# Side-chain swaps in a minibinder against DNA phosphorothioation-associated protein 4

## The starting complex

The starting design is a 91-residue helical minibinder that rests against a largely helical surface of DNA phosphorothioation-associated protein 4 from Alteromonadales. All structures here are models, and every effect on binding is a computed estimate that no experiment has tested.

Target sequence: MNLLKKRINSFRPKFLQSFEPIISRYAQYGGGSKEDKFNRGKAFANVYEFYIYAFFIGLAKNKSLELTSEDTAKDFWEIENWKPADLTEQLIICAIAESDFDMNAVESMDKDSLYKESTKVLSTIEKFANGGFMYIKQKVEESEEAAEDELLFVNLLEED

Starting binder sequence: MLSERLIEFIKDNRDDKGYLDLFQLQVVAFSLIENGTPEQLEAAARLLEAKIASLREAADDDDDDDVIEEFIEEVEDFVEDLRDEIEEARR

The binder's helix 1 lies along target I93, I96 and A97, and the loop after it reaches target E98. Helix 2 crosses a broad, mostly nonpolar patch that includes target F44, Y53, F56 and L87. Helix 3 meets the far edge of the site, from target E150 to E158. Each variant below makes a single swap in the running best, initially this design, and is judged against it.

## Helix 1 and the following loop

L6->R replaces a binder leucine that rests on target I93. The variant's predicted affinity is higher than that of the starting design. The arginine still lies against I93, probably because its long aliphatic stem can stand in for leucine while its charged tip stays near water. The binder's N-terminus also resettles, with L2 meeting target M1 and K5, although the contacts do not single out a cause for the gain. R6 is carried forward in the new running best.

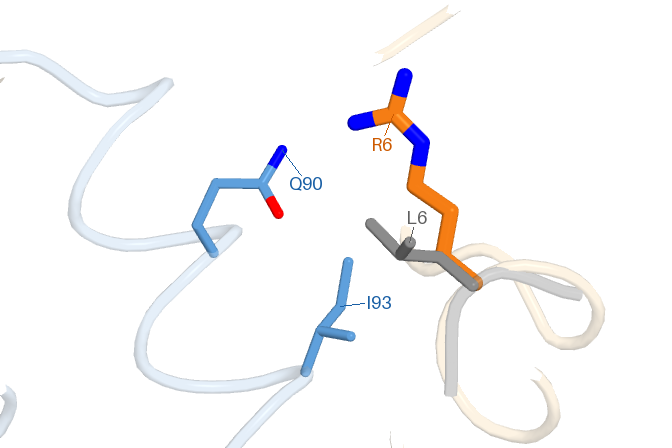
L6->R near target Q90 and I93, with the old side chain in gray, the new one in orange and the target's residues in blue. Dashes in these pictures mark polar contacts in a single prediction; the text goes by what most predictions agree on, which may be fewer bonds.

I7->F alters a binder residue nestled among target I93, I96, A97 and M103. Under this swap, the interface is expected to become weaker. The phenylalanine reaches three of those partners but misses A97, as does the binder's nearby I10. A rigid ring seems to fit this patch less closely than a compact, branched side chain, so I7 stays.

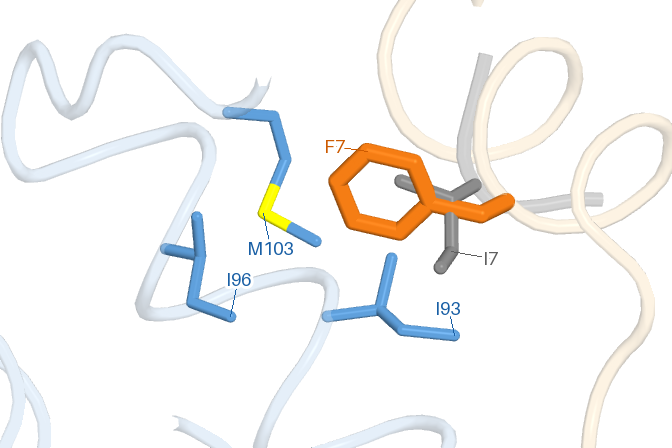
I7->F with target I93, I96 and M103, the old binder overlaid on the new pose.

R14->Y changes the binder loop residue that forms a salt bridge with target E98 and a hydrogen bond to the backbone of target A97. In the prediction, this is a regression from the running best. Tyrosine touches target L59 and hydrogen bonds to E98, but the charge pairing and the backbone bond are gone. A neutral hydroxyl appears to be a poor substitute for both.

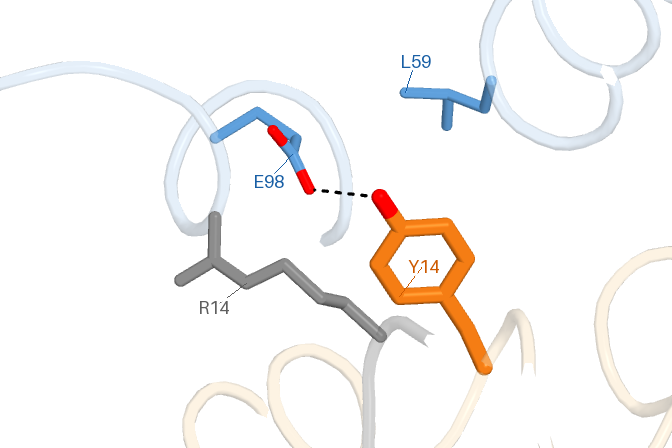
R14->Y with target L59 and E98, the old binder overlaid on the new pose.

I7->R returns to the binder isoleucine held by target I93, I96, A97 and M103. Predicted affinity after the swap is sharply reduced. The variant settles into no reliable pose, so its contacts cannot be read. Forcing a charge among nonpolar side chains, with no partner to make up for lost water, is a plausible cause.

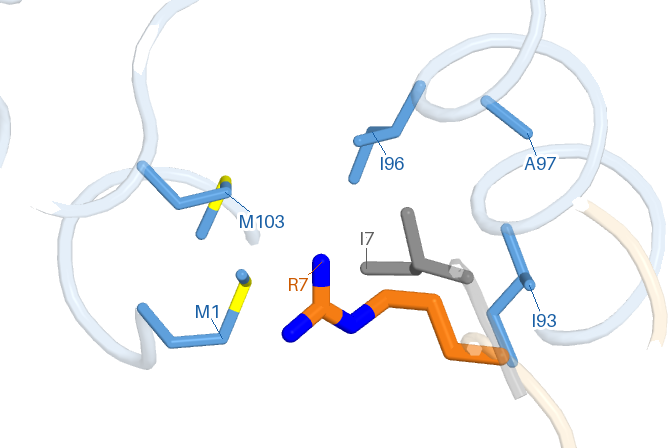
I7->R and the target residues M1, I93, I96, A97 and M103.

R14->M puts a flexible, uncharged chain in place of the binder's polar link to target A97 and E98. It yields a binder expected to grip the target less firmly than the running best. Methionine leans on E98 but forms neither the salt bridge nor the backbone hydrogen bond. Together with the tyrosine result, this suggests that arginine's charged head matters more than mere contact.

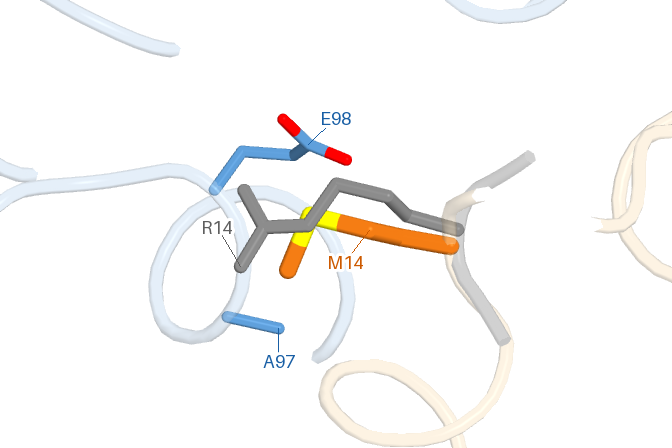
R14->M beside target A97 and E98.

K11->F replaces a binder lysine that lies against target A97. The modelled affinity is far lower than that of the running best. The ring keeps A97 and adds target M103, yet at the binder's N-terminus, M1 and L2 lose their contacts with target E89, M1 and K5. The extra bulk may shift helix 1, trading a local gain for a poorer fit at its tip.

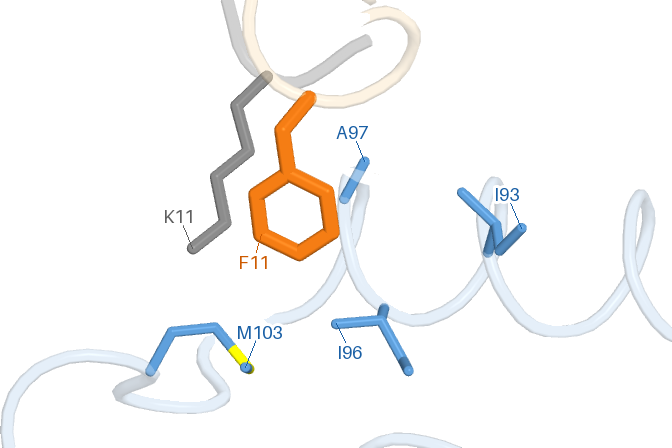
K11->F with target I93, I96, A97 and M103, the old binder overlaid on the new pose.

## Helix 2 and the loop beyond it

F23->S strips the ring from a binder residue touching target F56, Q90 and C94. The interface is predicted to become neither appreciably stronger nor weaker. Serine retains only F56, which the binder's L20 now touches as well. That compensation may be why the ring proves dispensable, but with no clear gain the running best keeps F23.

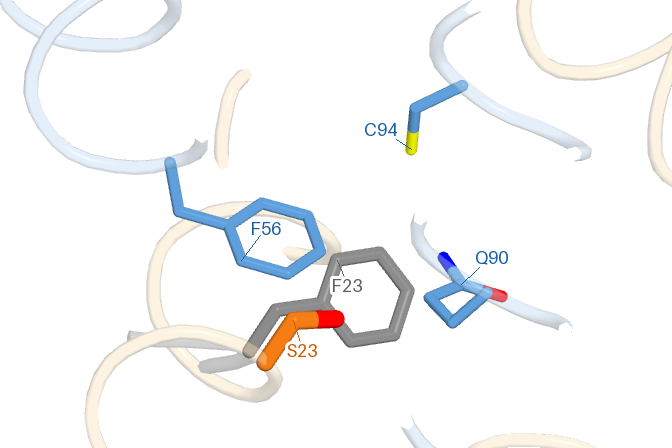
F23->S near target F56, Q90 and C94.

F23->R brings a charge to the same binder position, where phenylalanine meets target F56, Q90 and C94. The computed result is a step down from the running best. Arginine keeps F56 and Q90 and loses C94. Since serine gives up more contact without penalty, the likelier problem is a long, charged side chain partly buried with no acidic partner.

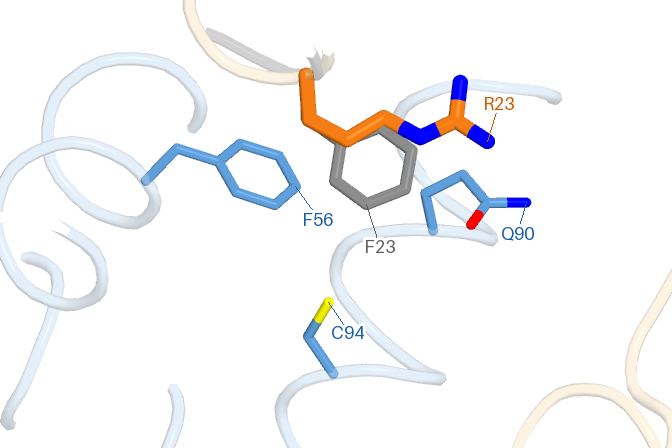
F23->R near target F56, Q90 and C94.

N35->W changes a binder loop residue that hydrogen bonds to the backbone of target K42. Affinity for the target, as modelled, is improved. The tryptophan spreads over target K37, F38 and K42. An indole can pack against both an aromatic ring and the aliphatic stems of lysines, and that broad contact probably outweighs an exposed hydrogen bond. W35 joins R6 in the running best.

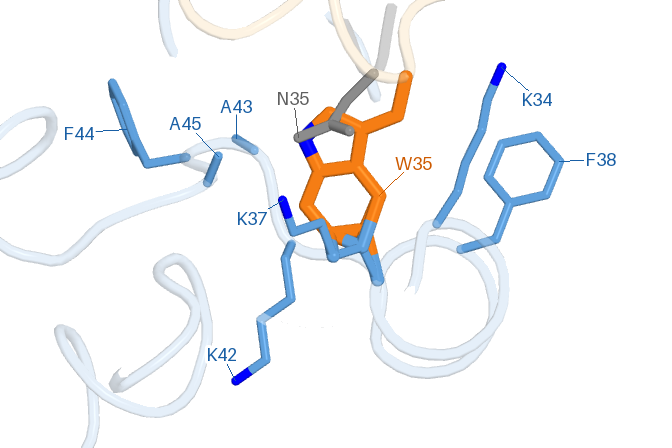
N35->W among target residues including K37, F38 and K42.

Q24->S shortens a binder side chain that presses on target F56, I57 and L157. The resulting binder is predicted to grip the target much more firmly than the running best. Serine touches target Y53 and L157, while elsewhere binder K17 reaches target A60 and binder Q40 regains its contacts with target E150 and L151. Glutamine was probably too large for this nonpolar spot, and a small residue may let the surfaces close. S24 is carried forward with R6 and W35.

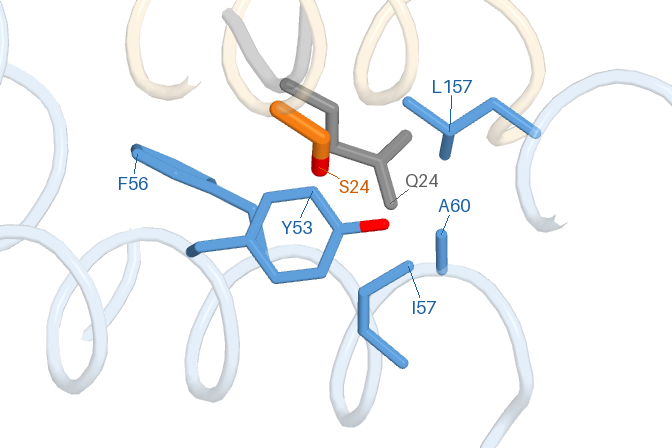
Q24->S with target Y53, F56, I57, A60 and L157.

## Helix 4 and the tip of helix 1

F71->A removes a ring in the binder's helix 4 that rests on target Q90. Affinity is predicted to fall well below that of the running best. Alanine makes no lasting contact with the target, binder I10 and K17 let go of target I93 and L59 respectively, and binder E39 comes close to the like charge of target E150. Such scattered changes suggest that the ring also helps hold the binder's helices in place.

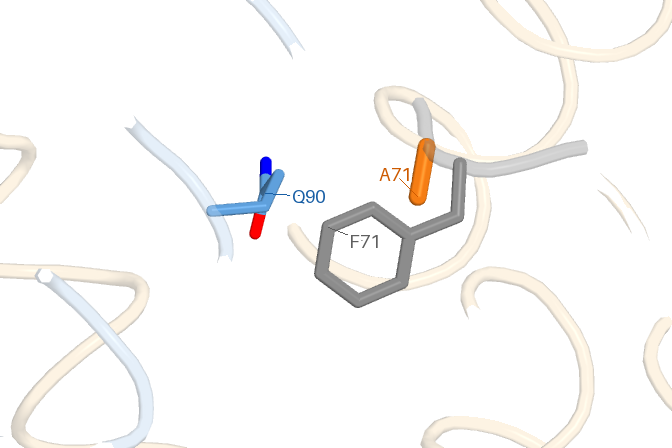
F71->A opposite target Q90.

E4->Q neutralizes a binder glutamate that touches target M1. In the models, the interface stays about as strong as before. The glutamine only grazes target M103 and N104, and binder I7 slips off target I93. The charge at this peripheral position seems to contribute little, and the swap is not kept.

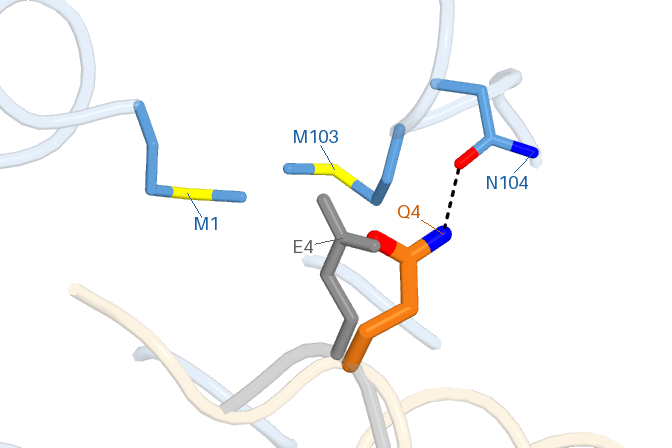
E4->Q near target M1, M103 and N104.

## Contacts along helices 1 and 2

Q26->F places an aromatic ring where the binder's glutamine meets target L87. The prediction is a large regression from the running best. The ring touches only that same leucine, while binder R14 trades its hydrogen bond to the backbone of target A97 for one to target L59, and binder K17 loses L59. The local contacts do not explain the loss, though the distant changes hint at a disturbed pose.

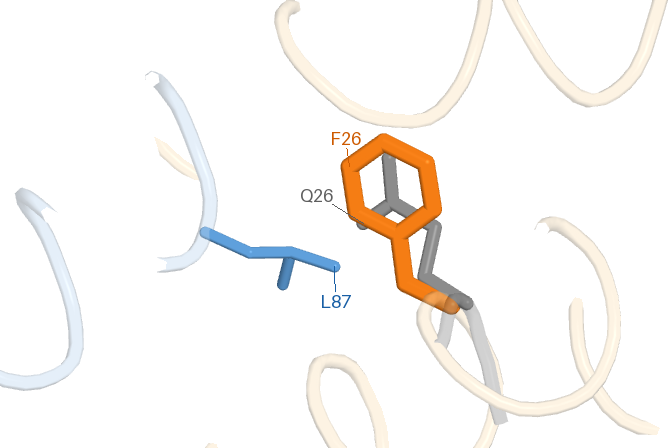
Q26->F beside target L87.

F30->Y adds a hydroxyl to the binder ring that lies against target E49 and P84. Expected affinity is essentially unchanged. Tyrosine keeps both contacts and gains no hydrogen bond to the target, so the shared ring presumably does the work. The running best retains F30.

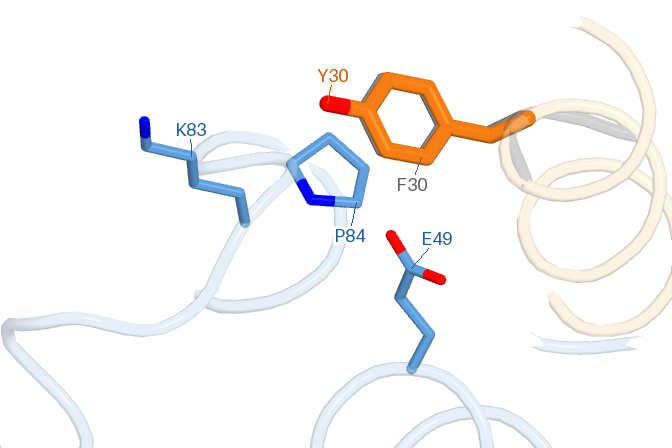
F30->Y with target E49, K83 and P84.

I10->D introduces an acid where the binder's isoleucine covers target I93, C94 and A97. This yields a binder whose predicted grip is much weaker than that of the running best. Aspartate stays near C94 and A97 but leaves I93, and so does binder I7. A carboxylate is costly to bury on a nonpolar surface, and the nearby target E98 may repel it too.

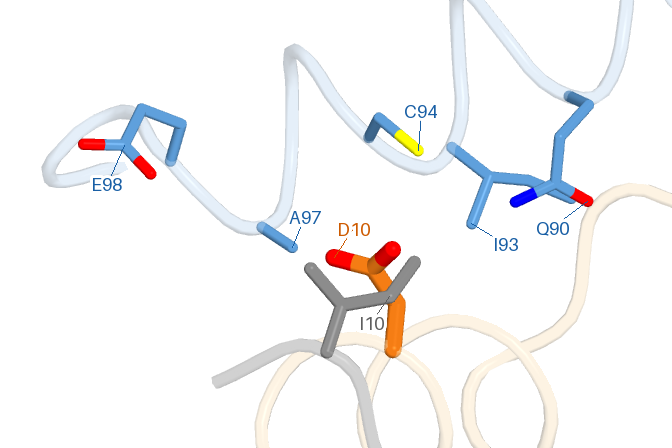
I10->D with target Q90, I93, C94, A97 and E98.

S24->A removes the hydroxyl from the binder serine next to target Y53 and L157. The variant's computed affinity is about the same as that of the running best. Alanine keeps both partners, which supports the view that the earlier gain at this position comes from small size rather than from the hydroxyl. S24 remains.

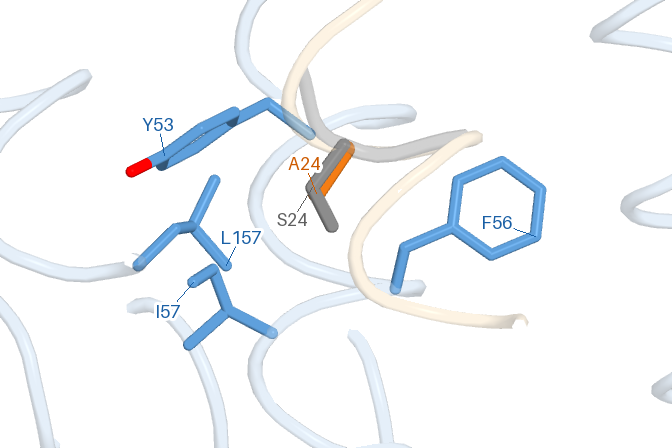
S24->A with target Y53, F56, I57 and L157.

S31->W enlarges a binder serine that touches target F44 and hydrogen bonds to target E49 and to the backbones of target A43 and A45, while its own backbone bonds to target K37. Under this swap, the modelled interface becomes far weaker. Tryptophan lies against F44 and E49, but the whole hydrogen-bond network disappears. The niche appears to suit a small hydroxyl, and an indole probably pushes the partners out of register.

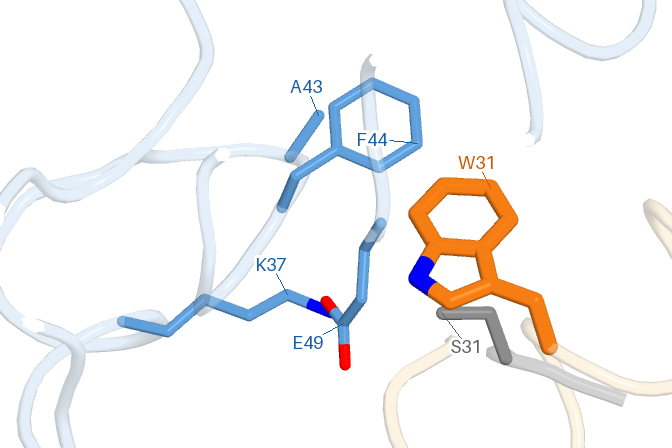
S31->W with target K37, A43, F44 and E49, the old binder overlaid on the new pose.

R6->L restores the original binder residue where arginine, in the present running best, rests on target I93 and hydrogen bonds to target Q90. The computed outcome is a steep regression. Leucine keeps I93 but cannot bond to Q90, and binder K17 loses target L59 and A60. Both directions of this swap thus favor arginine, plausibly because it pairs a nonpolar stem with a polar tip. R6 stays.

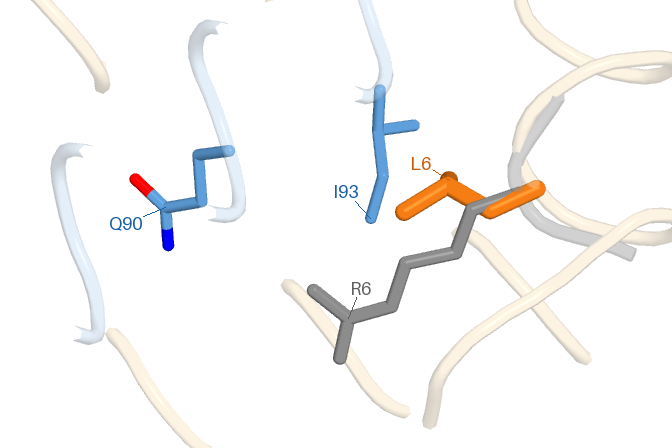
R6->L near target Q90 and I93.

## The complex as a whole

The best design overall is the starting binder with L6->R + Q24->S + N35->W. It is predicted to bind much more strongly than the start, and its interface is modelled with confidence.

Final binder sequence: MLSERRIEFIKDNRDDKGYLDLFSLQVVAFSLIEWGTPEQLEAAARLLEAKIASLREAADDDDDDDVIEEFIEEVEDFVEDLRDEIEEARR

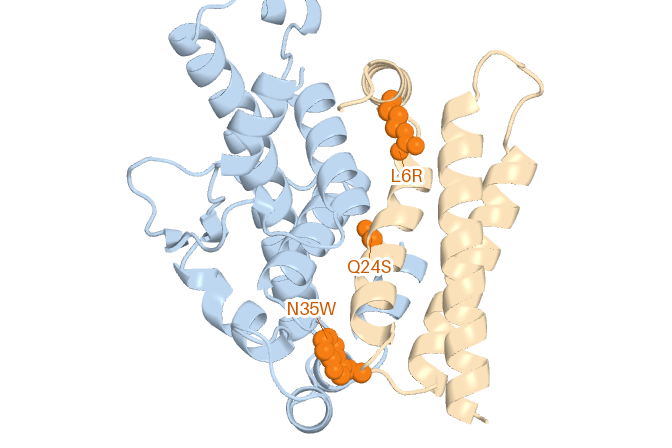
The final complex, with the target in pale blue, the binder in pale orange and the side chains that differ from the start as orange spheres.

## What the target wants from a binder

Along target I93, I96 and A97, the predictions favor compact aliphatic side chains at binder positions 7 and 10, flanked by long basic ones. Arginine at 6 can cover I93 and reach target Q90, arginine at 14 pairs with target E98, and lysine is preferred to phenylalanine at 11.

On helix 2, they favor serine or alanine at binder position 24, facing target Y53 and L157, and serine at 31, where it bonds to target A43, A45 and E49. Large rings are favored at particular places: tryptophan at binder position 35, by target K37, and phenylalanine at 71, over target Q90. There is some latitude in the binder at 4 (glutamate or glutamine), 23 (phenylalanine or serine) and 30 (phenylalanine or tyrosine).

The predictions argue against burying a charge at binder positions 7, 10 or 23, removing the charge at 14, and trimming away the ring at 71. They also disfavor aromatic bulk at 7, 11, 26 and 31, even where the ring finds nonpolar target residues to touch.